Swapping residues in a nanobody against Pseudomonas type II secretion system protein H

The target is type II secretion system protein H from Pseudomonas: MMFALGVLSLLTHQGISAYSKFSDELYVGAVARELAQTLRGARNQAALRHQAVLVRPLEEDWGKGWRVVLEQDGERLQEHRLHRPLKIATTSYRVVRFSARGAPLGVGFVGTTLDICPRTTLDSRHQVVLSPSGRVSLRSDEGRRCAPD

The starting nanobody, numbered sequentially along the chain: QVQLVESGGGVVQTGDSLMLSCTVSGHIPRKVSLGWFRQTPRKQREFVAAIVVRNGRTIYGNSVKGRFTVSRDNAKNMVYLRMNSLKPEDTAVYFCAVDTDGYYDGFPVGFYTYWGQGTQVTVSS

Folding the sequences together gives this model.
Amino acid sequence: MMFALGVLSLLTHQGISAYSKFSDELYVGAVARELAQTLRGARNQAALRHQAVLVRPLEEDWGKGWRVVLEQDGERLQEHRLHRPLKIATTSYRVVRFSARGAPLGVGFVGTTLDICPRTTLDSRHQVVLSPSGRVSLRSDEGRRCAPD
Amino acid sequence: QVQLVESGGGVVQTGDSLMLSCTVSGHIPRKVSLGWFRQTPRKQREFVAAIVVRNGRTIYGNSVKGRFTVSRDNAKNMVYLRMNSLKPEDTAVYFCAVDTDGYYDGFPVGFYTYWGQGTQVTVSS
């Protein structure tokens, strides 16, 4: 009885840990796809409206979600709040800007990479890449990490 | 929780002066500028004035330059707008706001992260 219960407890712990990591990976991947589509949509909206558009983090934290606003008057075009907050780290800018022609704007290098990580491991296995040309790509490079809070 | 609360609004006559205050409470890791905006019911929100946190530089909208003065008190986490020589066209709801991003020329509304609820200023003829 005690030996069998000890083996079952060990196997259950390992199974719960593996399932949790798998579930986090699926969610992180879905969030990465949603963010990439948001960036593409924001670029298209900027070009269609002939107005600069921002994609900015909710509460200064990309891991809580984001919103799309017109730069000049702050009109909200879209808001997406994450029900399970993540860690999302950027390489360059805290806010993504698109010009009235749909080009990324910034000082110096205007591209950025957003690493999307579970809060538990901070390993980045999904990235949203904005090139200086405005192309938005999904990547699944390994070995990247989000910065700690 | 971040909270901005404006005060000092009211009804005044043309030529009067009025001072608005804004209390900024809560933790904001990076303040770049503190701004004042105003809005009438049928118009978009208009930039009034801002003060840059790093160096204290002040910037004013063309319609208020020379009449309005923005200032702040770091110790009390307050920002002020002194409005002199008020005109009926200054009638609006005045908003205090905090910019946390700093990558812009001008003061577009979309860059301001935190906003107050506004205080009404009415200037009668």

All structures and binding effects here were model predictions, and experiments might show something different.

The first trial was F111R, in the binder's CDR3. As for its effect, the binder was predicted to bind better. The starting design had no reliable pose, whereas this one settled with R111 grazing the target's L54, R56 and E71. Such light contact hardly explained the gain, but this became the baseline.

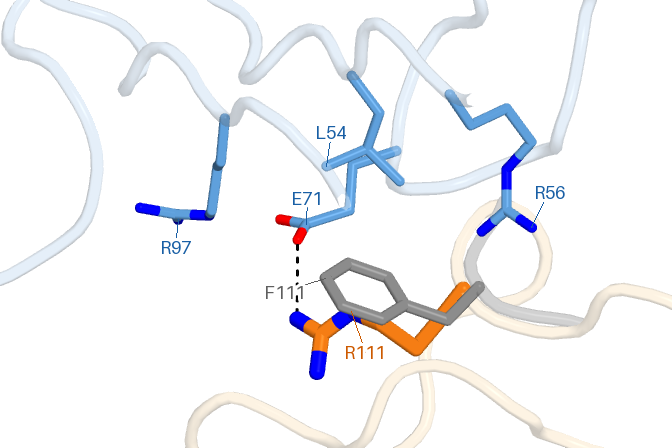
F111R near target L54, R56, E71 and R97, with the old side chain gray, the new one orange and the target blue. Here and below, any dashes link polar atoms that lie close in one sampled model; some don't hold up in repeat predictions, and the text doesn't count them.

Next came T100S with T113D, and predicted affinity worsened. Binder T100 had packed against and hydrogen-bonded to target E60, while T113 had hydrogen-bonded to target R56. The variant had no dependable pose. Either threonine could have mattered, so the baseline kept both.

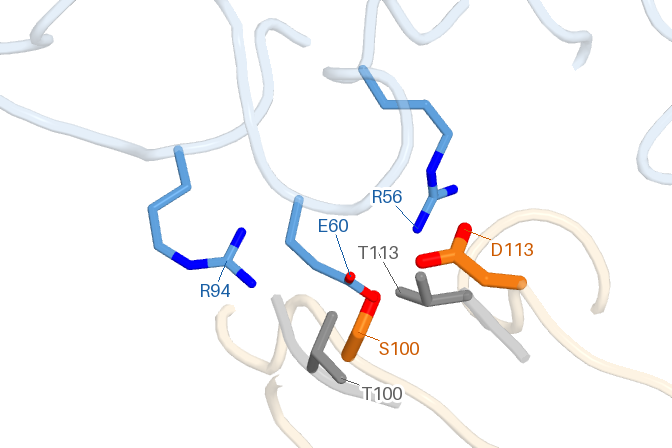
T100S and T113D with target R56, E60 and R94.

For Y104W with R111D, the model expected binding to fall sharply. Binder Y104 had rested against target R97, and the variant could not be placed with confidence. An aspartate near target E71 might have been repelled, or the tryptophan might have been too bulky. Neither was kept.

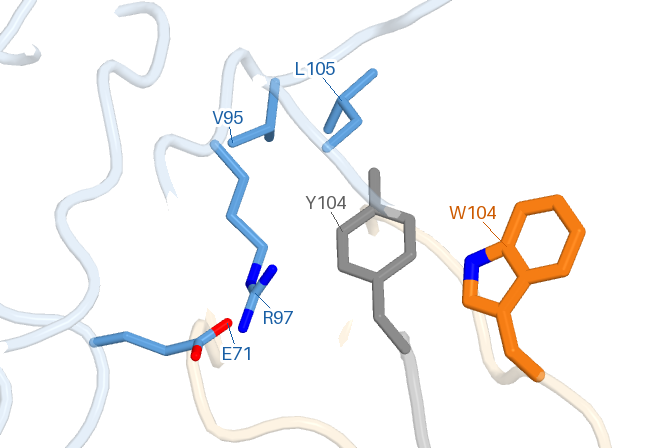
Y104W laid onto the earlier pose, with target E71, V95, R97 and L105.

Adding T100D, D101E and V109R was predicted to make binding much weaker. The swaps left no clear pose and disturbed several contacts at once: binder T100 with target E60, D101's salt bridge to target R56 and packing on V95, and V109's backbone bond to target Q72 and packing on D73. Putting an acid beside E60 was one plausible culprit. The baseline stood.

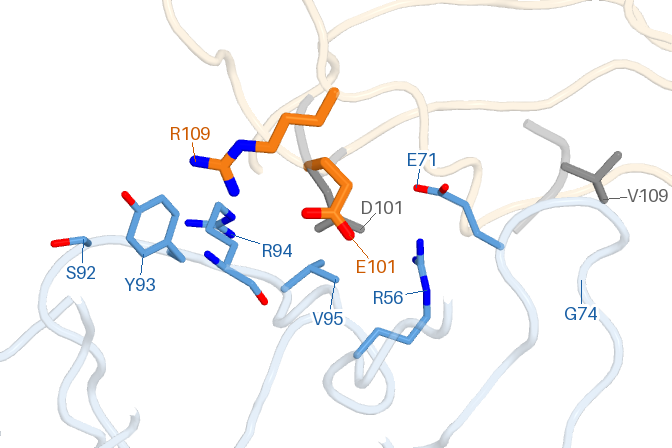
D101E and V109R laid onto the earlier pose, with target residues including R56, E71, G74 and V95.

Compared with the baseline, G110V showed a large loss of predicted affinity. The backbone of binder G110 had hydrogen-bonded to target R56 and to the backbone of E71. With valine, no convincing pose remained. Such a close approach probably left no room for a branched side chain, so glycine stayed.

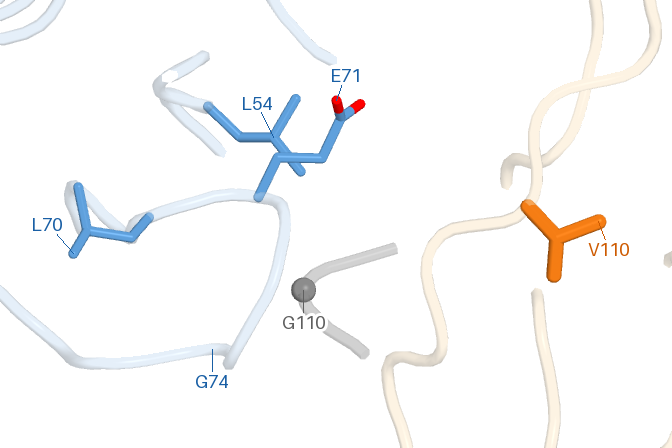
G110V laid onto the earlier pose, with target L54, L70, E71 and G74.

As for P29S, in CDR1, the binder ended up binding better in the model. Proline had only brushed target E60, whereas serine, which can donate a hydrogen bond, formed one with it. Binder T100 lost its own bond to E60, so the exchange did not fully account for the gain. S29 joined the baseline.

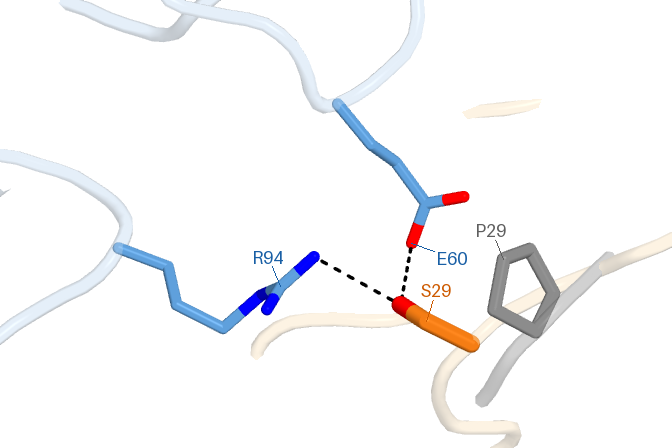
P29S with target E60 and R94.

The next trial combined D101G, P108G and R111F, and predicted affinity improved greatly. Binder G101 gave up the salt bridge to target R56 but bonded backbone to backbone with V95. G108 only skimmed target E71 and Q72, where proline had packed. The restored F111 kept the backbone bond to target R56 and packed against L54, E71 and R97.

Elsewhere, binder Y103 gained a hydrogen bond to the backbone of target V95, T100 took the E60 bond back from S29, Y104 left target R97, and R30 approached the like-charged target R94. The glycines may have let the loop reseat so that phenylalanine could work where it had not at the start, though no swap could be credited alone. All three were carried forward.

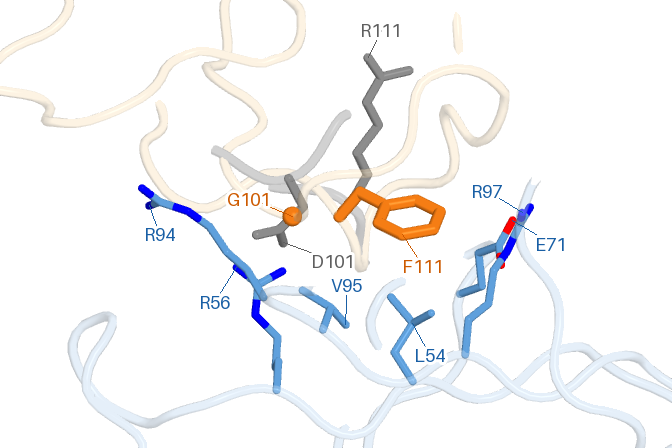
R111F and D101G with target L54, R56, E71, R94, V95 and R97.

For D105H with V109T, the model expected a steep fall in binding. Binder D105 had formed a salt bridge with target R97 and packed on V107. Binder V109 had paired with the backbone of target E71 and Q72 and packed on Q72 and D73. The variant's pose was uncertain. Histidine could not supply the negative charge and threonine made a nonpolar side chain polar, so either might have hurt. Both were dropped.

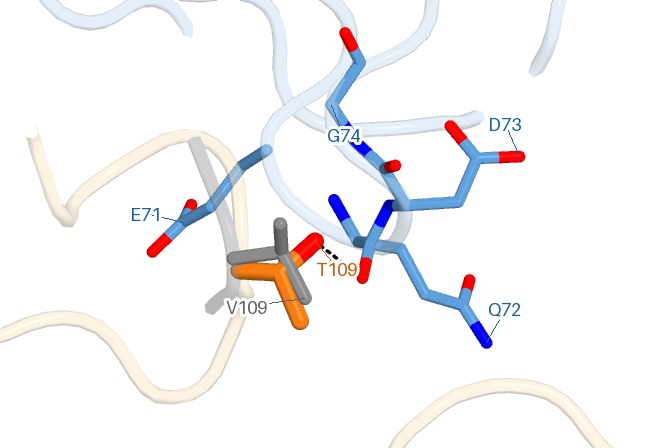
V109T with target E71, Q72, D73 and G74.

Adding G101L was predicted to make little difference to binding. Leucine packed against target R56 and V95, but glycine's backbone bond to V95 disappeared, as did binder F111's to R56. The new packing seemed to roughly offset the lost bonds, and the baseline was unchanged.

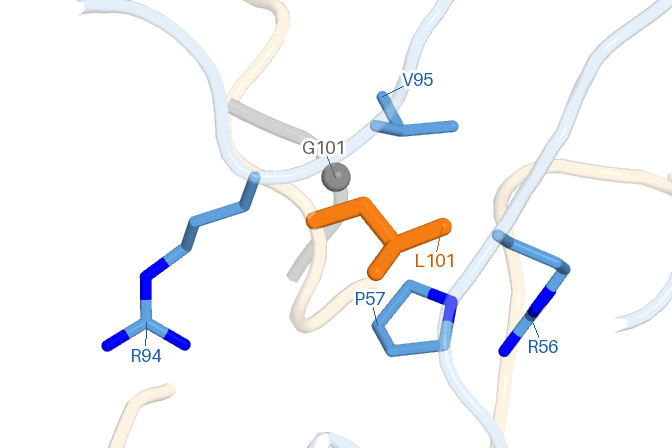
G101L with target R56, P57, R94 and V95.

Against the baseline, Y112H showed a large drop in predicted affinity and no trustworthy pose. Binder Y112 had made only glancing contact with target R56, so the contacts did not explain this. The tyrosine, which was retained, may have supported the loop's shape.

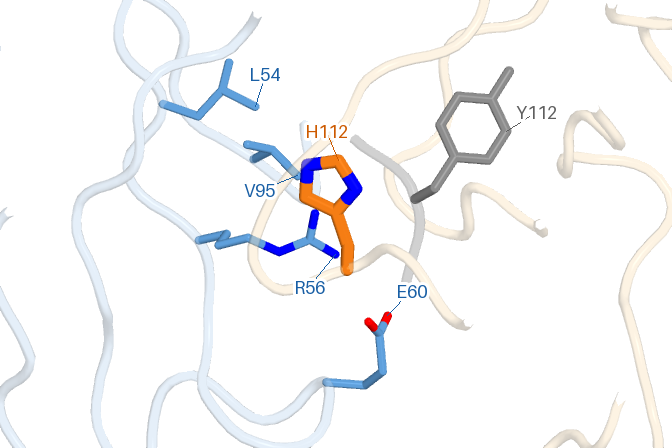
Y112H laid onto the earlier pose, with target L54, R56, E60 and V95.

As for Y103R, the binder came out with weaker predicted binding. Tyrosine had packed against target Y93, V95, R97 and G106 and hydrogen-bonded to the backbone of V95 and L105. Arginine kept only the G106 packing and bonded to the backbone of target V107, while binder D105 lost its salt bridge to R97. A flat ring probably suited this patch better than a flexible cation near another arginine. Y103 stayed.

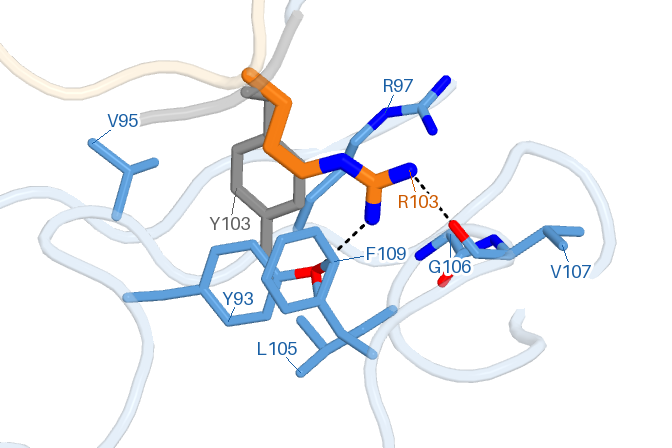
Y103R with target residues including Y93, V95, R97, G106 and V107.

Then came G101V with Y104G, and predicted affinity improved. Binder V101 traded the backbone bond to target V95 for packing on R56, P57 and V95. Position 104 had no steady target contact before or after, and binder Y103 lost its packing on target G106. Compact valine may have fitted better than leucine, which had not packed on P57, but G104 could also have helped by freeing the loop. Both entered the baseline.

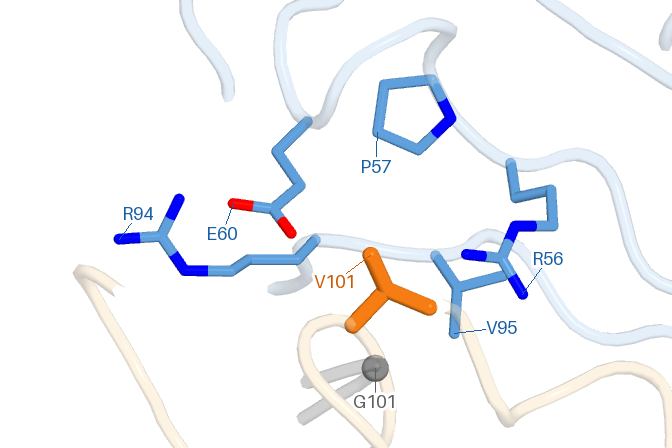
G101V with target R56, P57, E60, R94 and V95.

For V109P, the model expected binding to fall. Proline still packed on target Q72 and D73, but lost valine's contact with G74 and its backbone bonds to E71 and Q72. Proline has no backbone NH and restricts the chain's shape, which likely spoiled the pairing. Valine was kept.

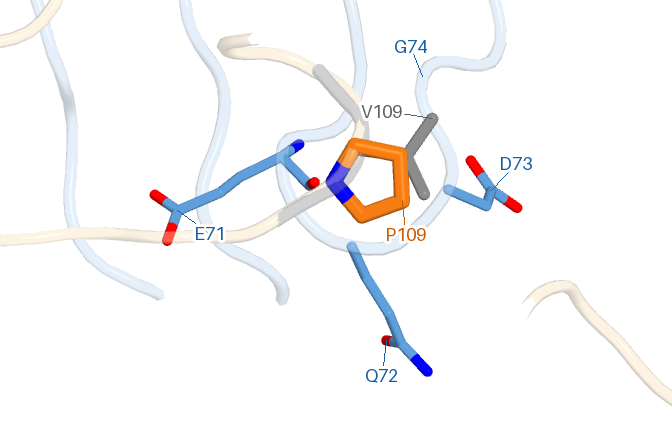
V109P with target E71, Q72, D73 and G74.

Adding S29T and G108S was predicted to weaken binding greatly. Binder T29 just brushed target E60, as serine had, and S108 packed on target E71 where glycine had only skimmed. However, binder V109 lost its backbone bond to E71, D105 its salt bridge to target R97, and Y103 its packing on target Y93. This suggested a shifted CDR3, although the swaps could not be separated. Neither was adopted.

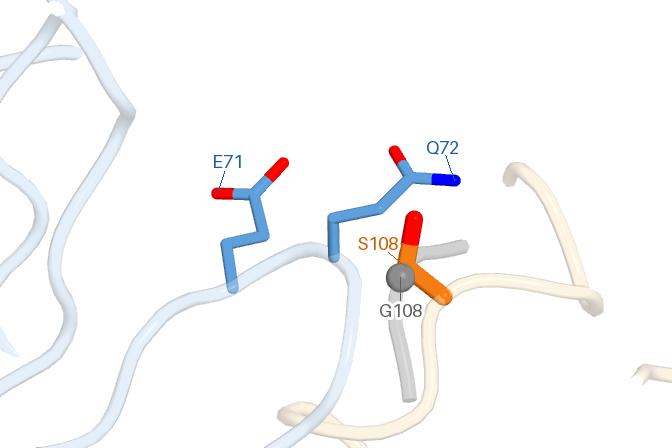
G108S with target E71 and Q72.

Compared with the baseline, S29G showed a large loss of predicted affinity. Serine's faint contact with target E60 vanished, and neighbouring binder R30 left target R94, losing packing along with a like-charge approach. These changes seemed too small for the result, though glycine may have loosened CDR1. S29 remained.

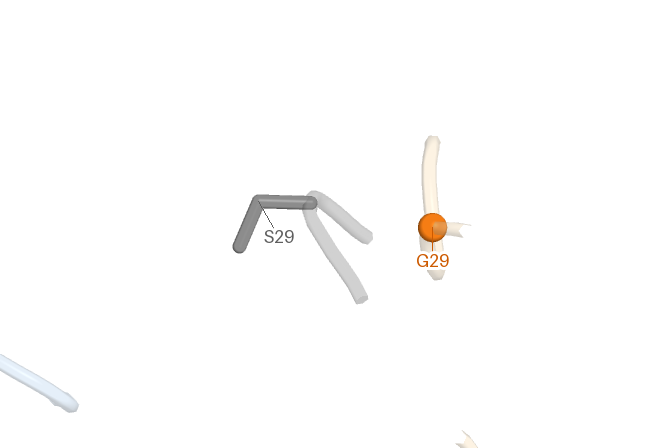
S29G, with the old binder laid onto the new pose and no target residue close enough to draw.

The best design overall was the baseline reached with G101V and Y104G. It differed from the start by P29S, D101V, Y104G and P108G, had a confidently modelled interface, and was predicted to bind far better.

Its sequence: QVQLVESGGGVVQTGDSLMLSCTVSGHISRKVSLGWFRQTPRKQREFVAAIVVRNGRTIYGNSVKGRFTVSRDNAKNMVYLRMNSLKPEDTAVYFCAVDTVGYGDGFGVGFYTYWGQGTQVTVSS

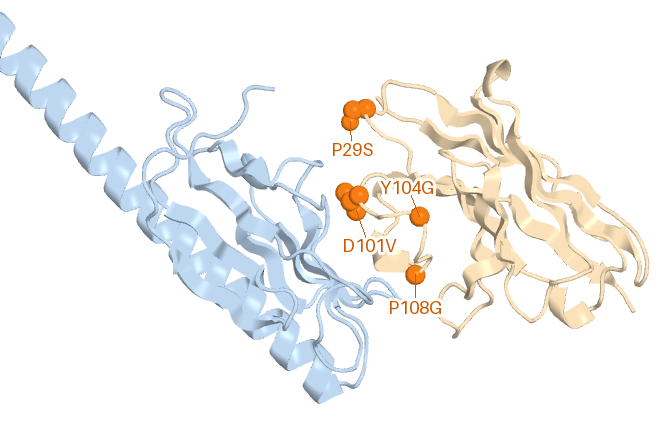
The final complex, with the target pale blue, the binder pale orange and side chains that differ from the start as orange spheres.

For this target, the predictions favored an interface carried mainly by CDR3. The backbone of binder V109 and G110 paired with target E71 and Q72, calling for a residue with a free NH at 109 and glycine at 110. Aromatic rings suited 111, against target L54, E71 and R97, and 103, against target Y93 and V95. The best design also had a compact hydrophobe at 101 against target R56, P57 and V95, an acid at 105 for target R97, and threonines at 100 and 113 bonding to target E60 and R56. Outside CDR3, binder R30 packed on target R94, and framework Q44 bonded to target D73.

The predictions also favored keeping S29 and Y112 despite their light contacts, while the glycines at 104 and 108 were only ever adopted alongside other swaps. The clearest things to avoid were glycine at 29, arginine at 103, proline at 109, valine at 110 and histidine at 112. New acids near target E60 or E71 also looked risky, though they were tried only in combination.